Interviewer: The target is a PB1 domain-containing protein from Neoptera.

Target sequence: MPTQLVGQDNHASDVRVKTVYSGDVMITYINHNITLEEFTQEMIAICRFTPDQVFTMKWVDEEGDPCTISTQLELDEALRLYELNRDSELTVHGK

Starting minibinder sequence: SRRRRRLLERRLERAAERLEERLRRRGRSEYRALARGEPVRGNIYRVEIALQRRDGRPVNEYEKEIPFDEDTELDVEVNANLYIQLTARRRQ

Here is the predicted structure of the unmutated complex.
Amino acid sequence: MPTQLVGQDNHASDVRVKTVYSGDVMITYINHNITLEEFTQEMIAICRFTPDQVFTMKWVDEEGDPCTISTQLELDEALRLYELNRDSELTVHGK
Amino acid sequence: SRRRRRLLERRLERAAERLEERLRRRGRSEYRALARGEPVRGNIYRVEIALQRRDGRPVNEYEKEIPFDEDTELDVEVNANLYIQLTARRRQ
């Protein structure tokens, strides 16, 4: 039964995140269960935001519309739709 | 042009090799680096750089469109978090 994962593929659900920052594109892989705090720290590191910088994280849905990621629920919804739609990547913009 | 693309590919191959050597010297020999370039238009190329584990599993990837010619120097860096950065500069 595919519902019980077997050893080597216990976490085949890594999410391919395409982060667009200042003309560069960084592609990283995150765990489906990532917390908002962890996700935010990764985006800060990728985009090199300073501690005093106010920034916004937005993902792009399948219709091309920007959607804010500012709560755990919003992050969970983005990841759920990524998996539901079988997207090849989750595109995220900083600032 | 086909000649310019080949030059880009050779420089990217060397950049990937240097990146692997830096990682090896830091005790990170479990990673491989691959780099390639695809033409977009004119002298603009999409450069893709990937870090993978030895078994081929992706770690991080980087993509950037750059203008490239024989006077373009490429430098590829990676930080402790394995985030990749490409710099393209004119040689003179």

Designer: All structures and binding outcomes here are computational predictions, and none has been measured.

Interviewer: The first variant is E63D. What does the binder's E63 touch?

Designer: It sits in strand 3 and makes a backbone-to-backbone hydrogen bond with target V25. The variant ranks worse, and its placement on the target is uncertain. Aspartate keeps the charge, so its shorter reach or weaker preference for strands may be responsible.

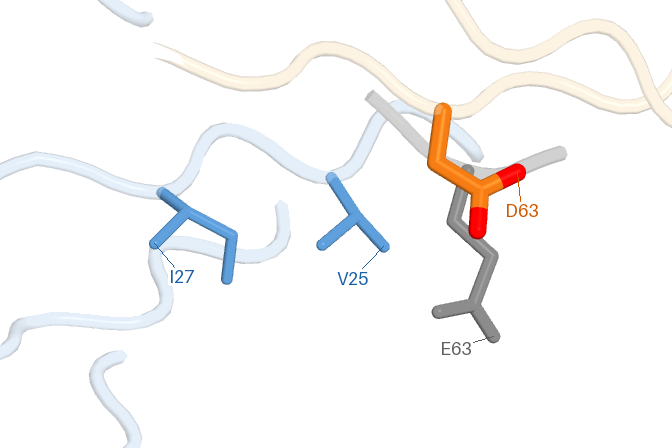
E63D near target V25 and I27, with the old side chain gray, the new one orange and target residues blue. Only one of the repeated predictions is pictured each time, with dashes for its possible hydrogen bonds; the text counts only contacts that most of the models share.

Interviewer: Back on the starting design, what about E61L+Y62I?

Designer: Both lie in strand 3. E61 forms a salt bridge with target R16 and meets I27 through packing and a backbone hydrogen bond. Y62 hydrogen-bonds to target D24 and rests against D24 and M26. The pair is predicted to be harmful, leaving no reliable binding arrangement. Both side chains lose their polar groups, but either swap could be at fault.

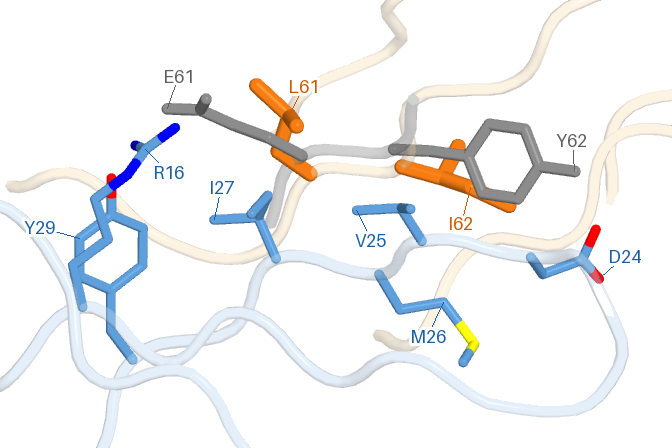
E61L+Y62I with target R16, D24, V25, M26, I27 and Y29.

Interviewer: How does P58W+E61K fare?

Designer: P58 is a loop residue lying against target Y29, and E61 is the partner of target R16. This variant ranks worse, with its contacts unresolved. Lysine could repel R16, and tryptophan is much bulkier than proline, though their effects can't be separated.

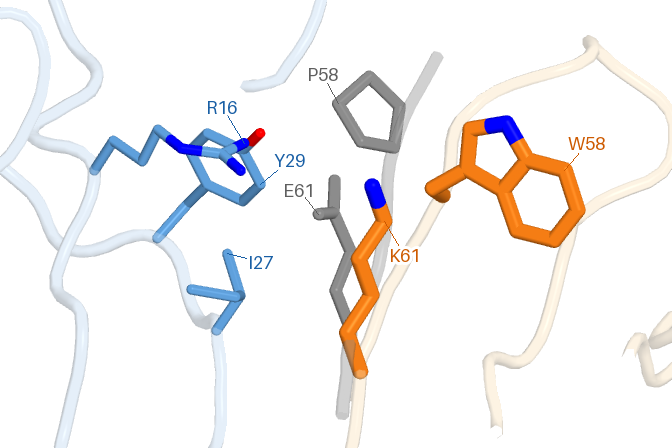
P58W+E61K beside target R16, I27 and Y29.

Interviewer: And E63R+Y83P?

Designer: E63 pairs with the backbone of target V25. Y83, in strand 5, lies against target T28 and the helix residues A45 and I46. The prediction is that the combination is harmful, and it yields no dependable model of the complex. Proline removes the aromatic ring and tends to break strands, but the charge reversal at 63 may also contribute.

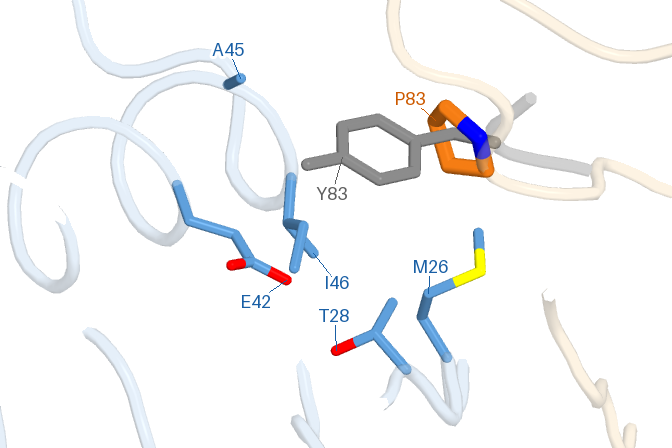
Y83P, laid onto the earlier design's pose, with target M26, T28, E42, A45 and I46.

Interviewer: What happens with E61R alone?

Designer: It replaces the acid that pairs with target R16, next to I27. It ranks worse, and the binder's position becomes doubtful. Putting a positive charge where a negative one met an arginine plausibly trades attraction for repulsion.

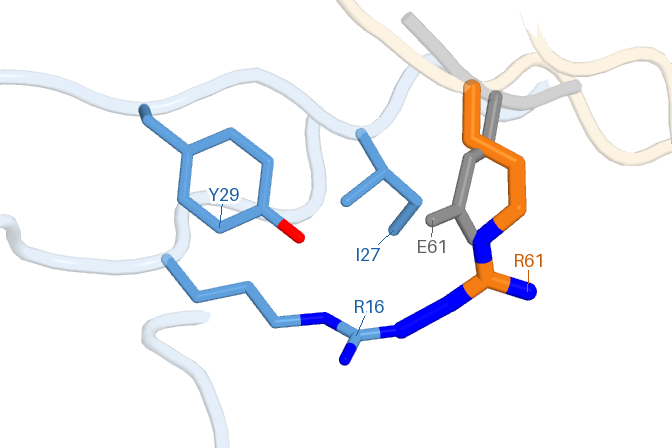
E61R with target R16, I27 and Y29.

Interviewer: Where does N81V act?

Designer: In a binder loop, where N81 has no consistent contact with the target. The swap is predicted to be harmful. No trustworthy arrangement emerges, and contacts don't explain the result. Perhaps branched valine suits the loop's shape less well than asparagine.

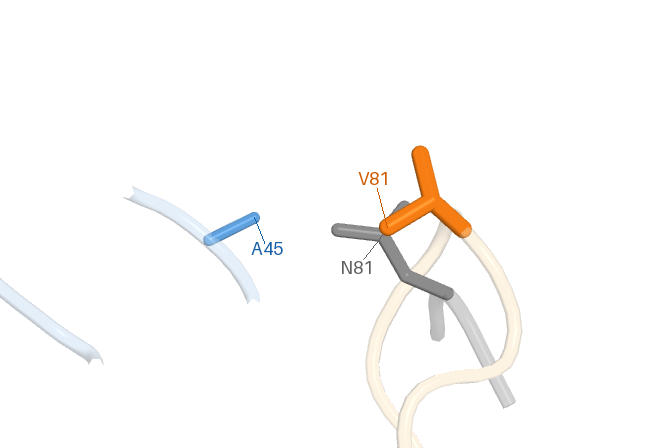
N81V near target A45.

Interviewer: What about P58I?

Designer: This changes only the proline resting on target Y29. The variant ranks worse, without a clear docking position. Isoleucine is also nonpolar, so the missing feature may be proline's ring, which restrains the loop leading into strand 3.

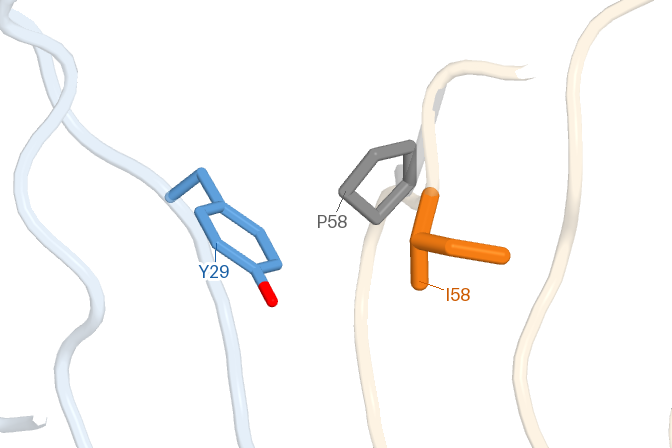
P58I, laid onto the earlier design's pose, beside target Y29.

Interviewer: Next is N60L+N81D.

Designer: N60, in strand 3, only grazes target I27, T28 and Y29, while N81 has no regular partner. The pair is predicted to be harmless, ranking about level with the current lead, though its placement is uncertain. Neither old residue makes a firm contact here, which may explain the tolerance. The starting design remains the current lead.

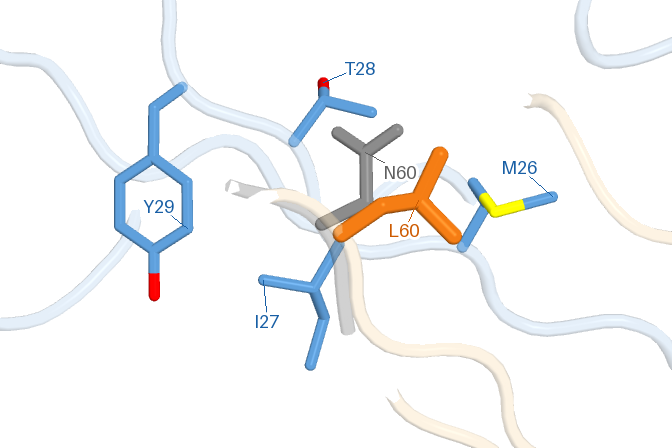
N60L with target M26, I27, T28 and Y29.

Interviewer: How about E61T+Y83I?

Designer: E61 engages target R16 and I27, and Y83 covers target T28, A45 and I46. Together the swaps rank worse, and no convincing interface is modelled. Threonine and isoleucine both suit strands, so I suspect the lost charge, the lost ring, or both.

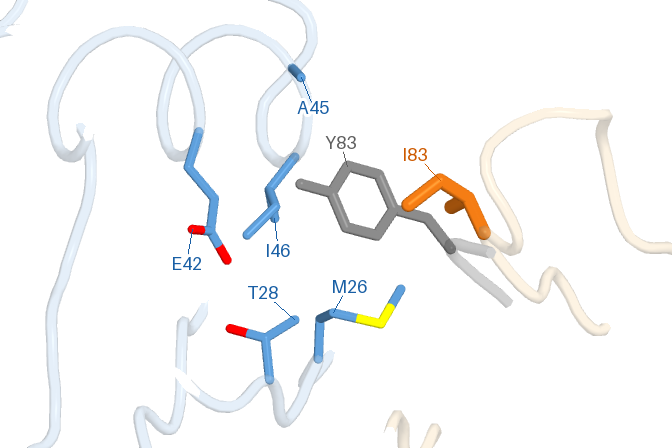
Y83I, laid onto the earlier design's pose, with target M26, T28, E42, A45 and I46.

Interviewer: What does Y62T do by itself?

Designer: It replaces the tyrosine that hydrogen-bonds to target D24 and lies across D24 and M26. The swap is predicted to be harmful, and its contacts can't be assigned reliably. Threonine has a hydroxyl too, but probably lacks the reach and broad surface to serve both target residues.

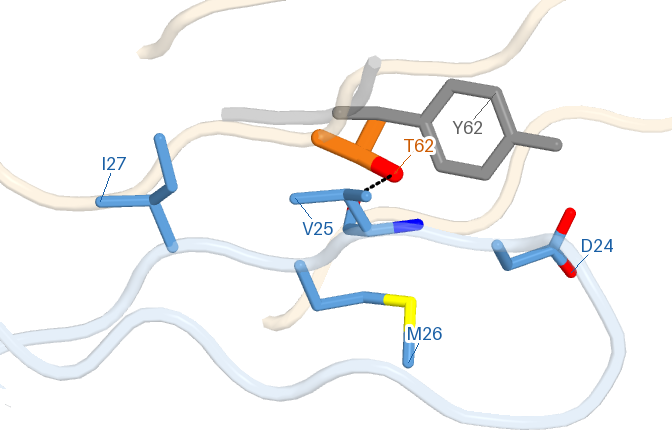
Y62T with target D24, V25, M26 and I27.

Interviewer: And Y62R at the same position?

Designer: The tyrosine's partners are again the target's acidic D24 and nonpolar M26. Arginine ranks worse, with no settled position on the target. It could in principle pair with D24, so the result suggests that an opposite charge doesn't make up for the aromatic ring.

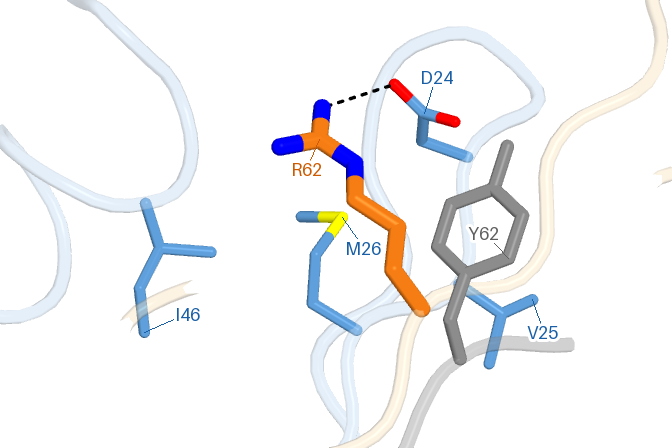
Y62R with target D24, V25, M26 and I46.

Interviewer: What comes of P58H+E61W?

Designer: P58 contacts target Y29, and E61 contacts target R16 and I27. This pair is predicted to be harmful, and the modelled placement is unreliable. The new rings may not compensate for the loop's lost rigidity and the missing acid, but neither swap is isolated. The current lead is still the starting design.

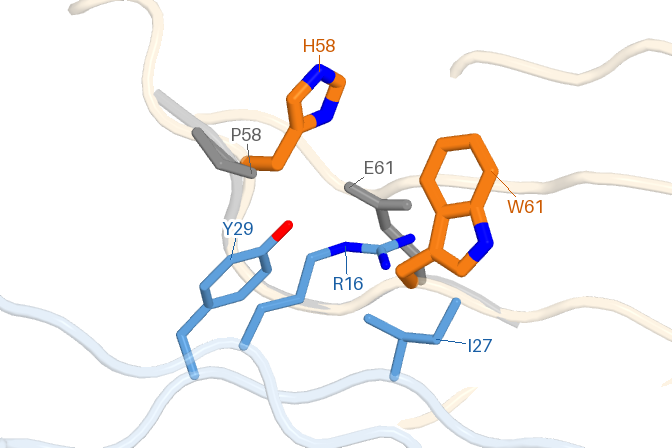
P58H+E61W, laid onto the earlier design's pose, with target R16, I27 and Y29.

Interviewer: Where is R22M?

Designer: In the binder's first helix, where R22 makes no lasting target contact. The variant ranks far better and becomes the current lead. M22 makes no lasting contact either, but others appear: binder N60 packs against target M26, E77 forms a salt bridge with target R48, and N81 meets target A45. The effect seems indirect. Methionine might stabilize the binder's fold or ease charge crowding in an arginine-rich helix.

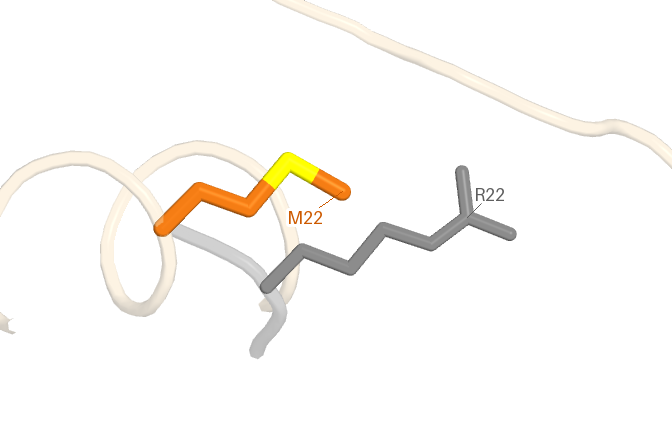
R22M, with no target residue close enough to be drawn.

Interviewer: With R22M in place, what about Q85A?

Designer: Q85, in strand 5, rests against R48 in a target loop in this design. The swap is predicted to be very harmful. Alanine keeps no regular target contact, and the losses spread: binder N60 leaves target T28, N81 leaves target A45, and a backbone hydrogen bond between Y83 and target R48 disappears. Glutamine's longer side chain probably helps seat this whole part of the interface, so Q85 stays.

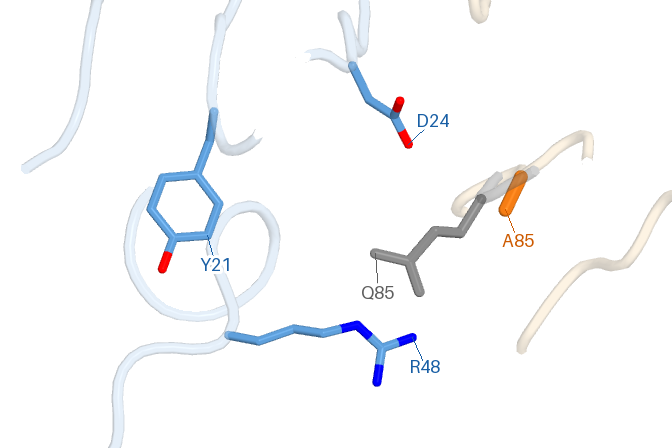
Q85A with target Y21, D24 and R48.

Interviewer: How does E63Q compare with the current lead?

Designer: E63 supplies the backbone hydrogen bond to target V25. The variant ranks better, so the current lead now carries R22M+E63Q. Q63 keeps that bond and also packs against V25. Glutamine retains glutamate's length without its charge, which may suit a nonpolar neighbor. That fits the poorer result with short, charged aspartate, although aspartate was in the starting background.

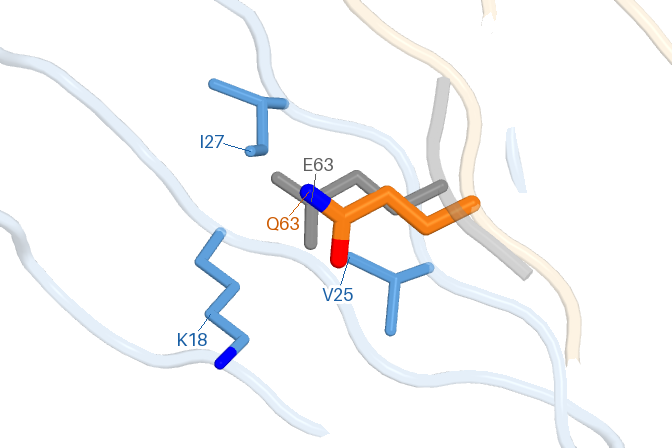
E63Q with target K18, V25 and I27.

Interviewer: What about Y62E on that design?

Designer: Y62 still hydrogen-bonds to target D24 and packs against D24 and M26. This variant ranks far worse, and no credible complex is modelled. Glutamate removes the ring and may repel D24. Every replacement at 62 lacks the ring, which points to a shared cause beyond charge. The current lead is unchanged.

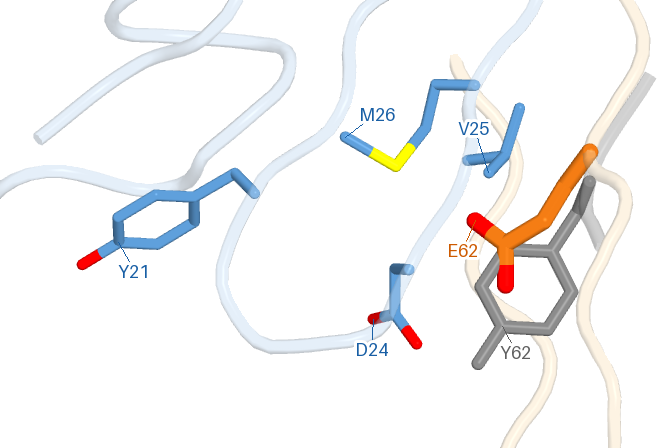
Y62E with target Y21, D24, V25 and M26.

Interviewer: And R28L+E77D?

Designer: Binder R28 is in a loop and E77 is in strand 4. Neither holds a consistent target contact in the current lead, so the earlier E77 salt bridge is not a steady feature. The pair is predicted to be helpful and is carried forward. L28 has no regular partner, while D77 forms a salt bridge with target R48. Binder N79 now packs against R48 and hydrogen-bonds to the backbone of target A45, and Y83 gains a hydrogen bond to target E42. The shorter acid may position R48 more favorably, but R28L could contribute through the fold, so neither gets sole credit.

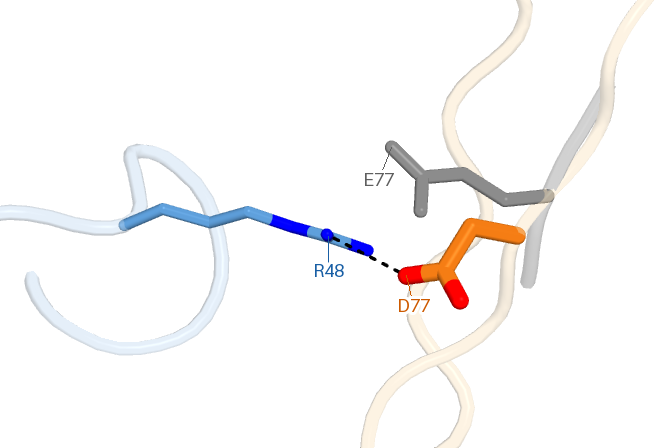
E77D beside target R48.

Interviewer: Which design ranks best overall?

Designer: The one with R22M+R28L+E63Q+E77D. It ranks far better than the start, and its interface is predicted with confidence.

Final sequence: SRRRRRLLERRLERAAERLEEMLRRRGLSEYRALARGEPVRGNIYRVEIALQRRDGRPVNEYQKEIPFDEDTELDVDVNANLYIQLTARRRQ

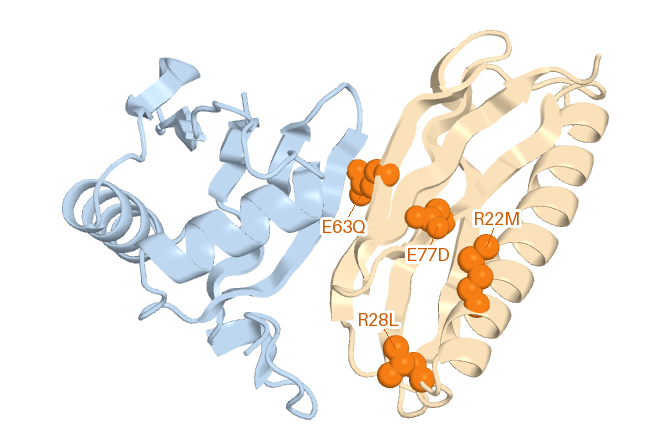
The final complex, with the target pale blue, the binder pale orange and the side chains that differ from the start as orange spheres.

Interviewer: So what does this target want from a binder?

Designer: The predictions favor a strand that pairs with the target's strand, through backbone bonds from binder 61 to target I27 and from 63 to V25. Along it, they favor tyrosine at 62 for target D24 and M26, neutral glutamine at 63 against V25, and a positive K64 beside D24. Glutamate is preferred at 61, although its salt bridge with target R16 is not among the final contacts. Proline is preferred at 58, where it ends up against target H11.

A second patch centers on the binder's aromatic Y83, which covers target M26, T28, A45 and I46 and hydrogen-bonds to E42, though its replacements all came paired with other swaps. Target R48 is met by the binder's acidic D77 and the amide side chains of N79 and Q85, while N81 rests on target A45. Away from the interface, methionine is favored over arginine at binder 22.

The predictions argue against removing the ring at 62, especially for an acid, and against trimming Q85 to alanine. They also disfavor a positive charge at 61, aspartate at 63, isoleucine at 58 and valine at 81.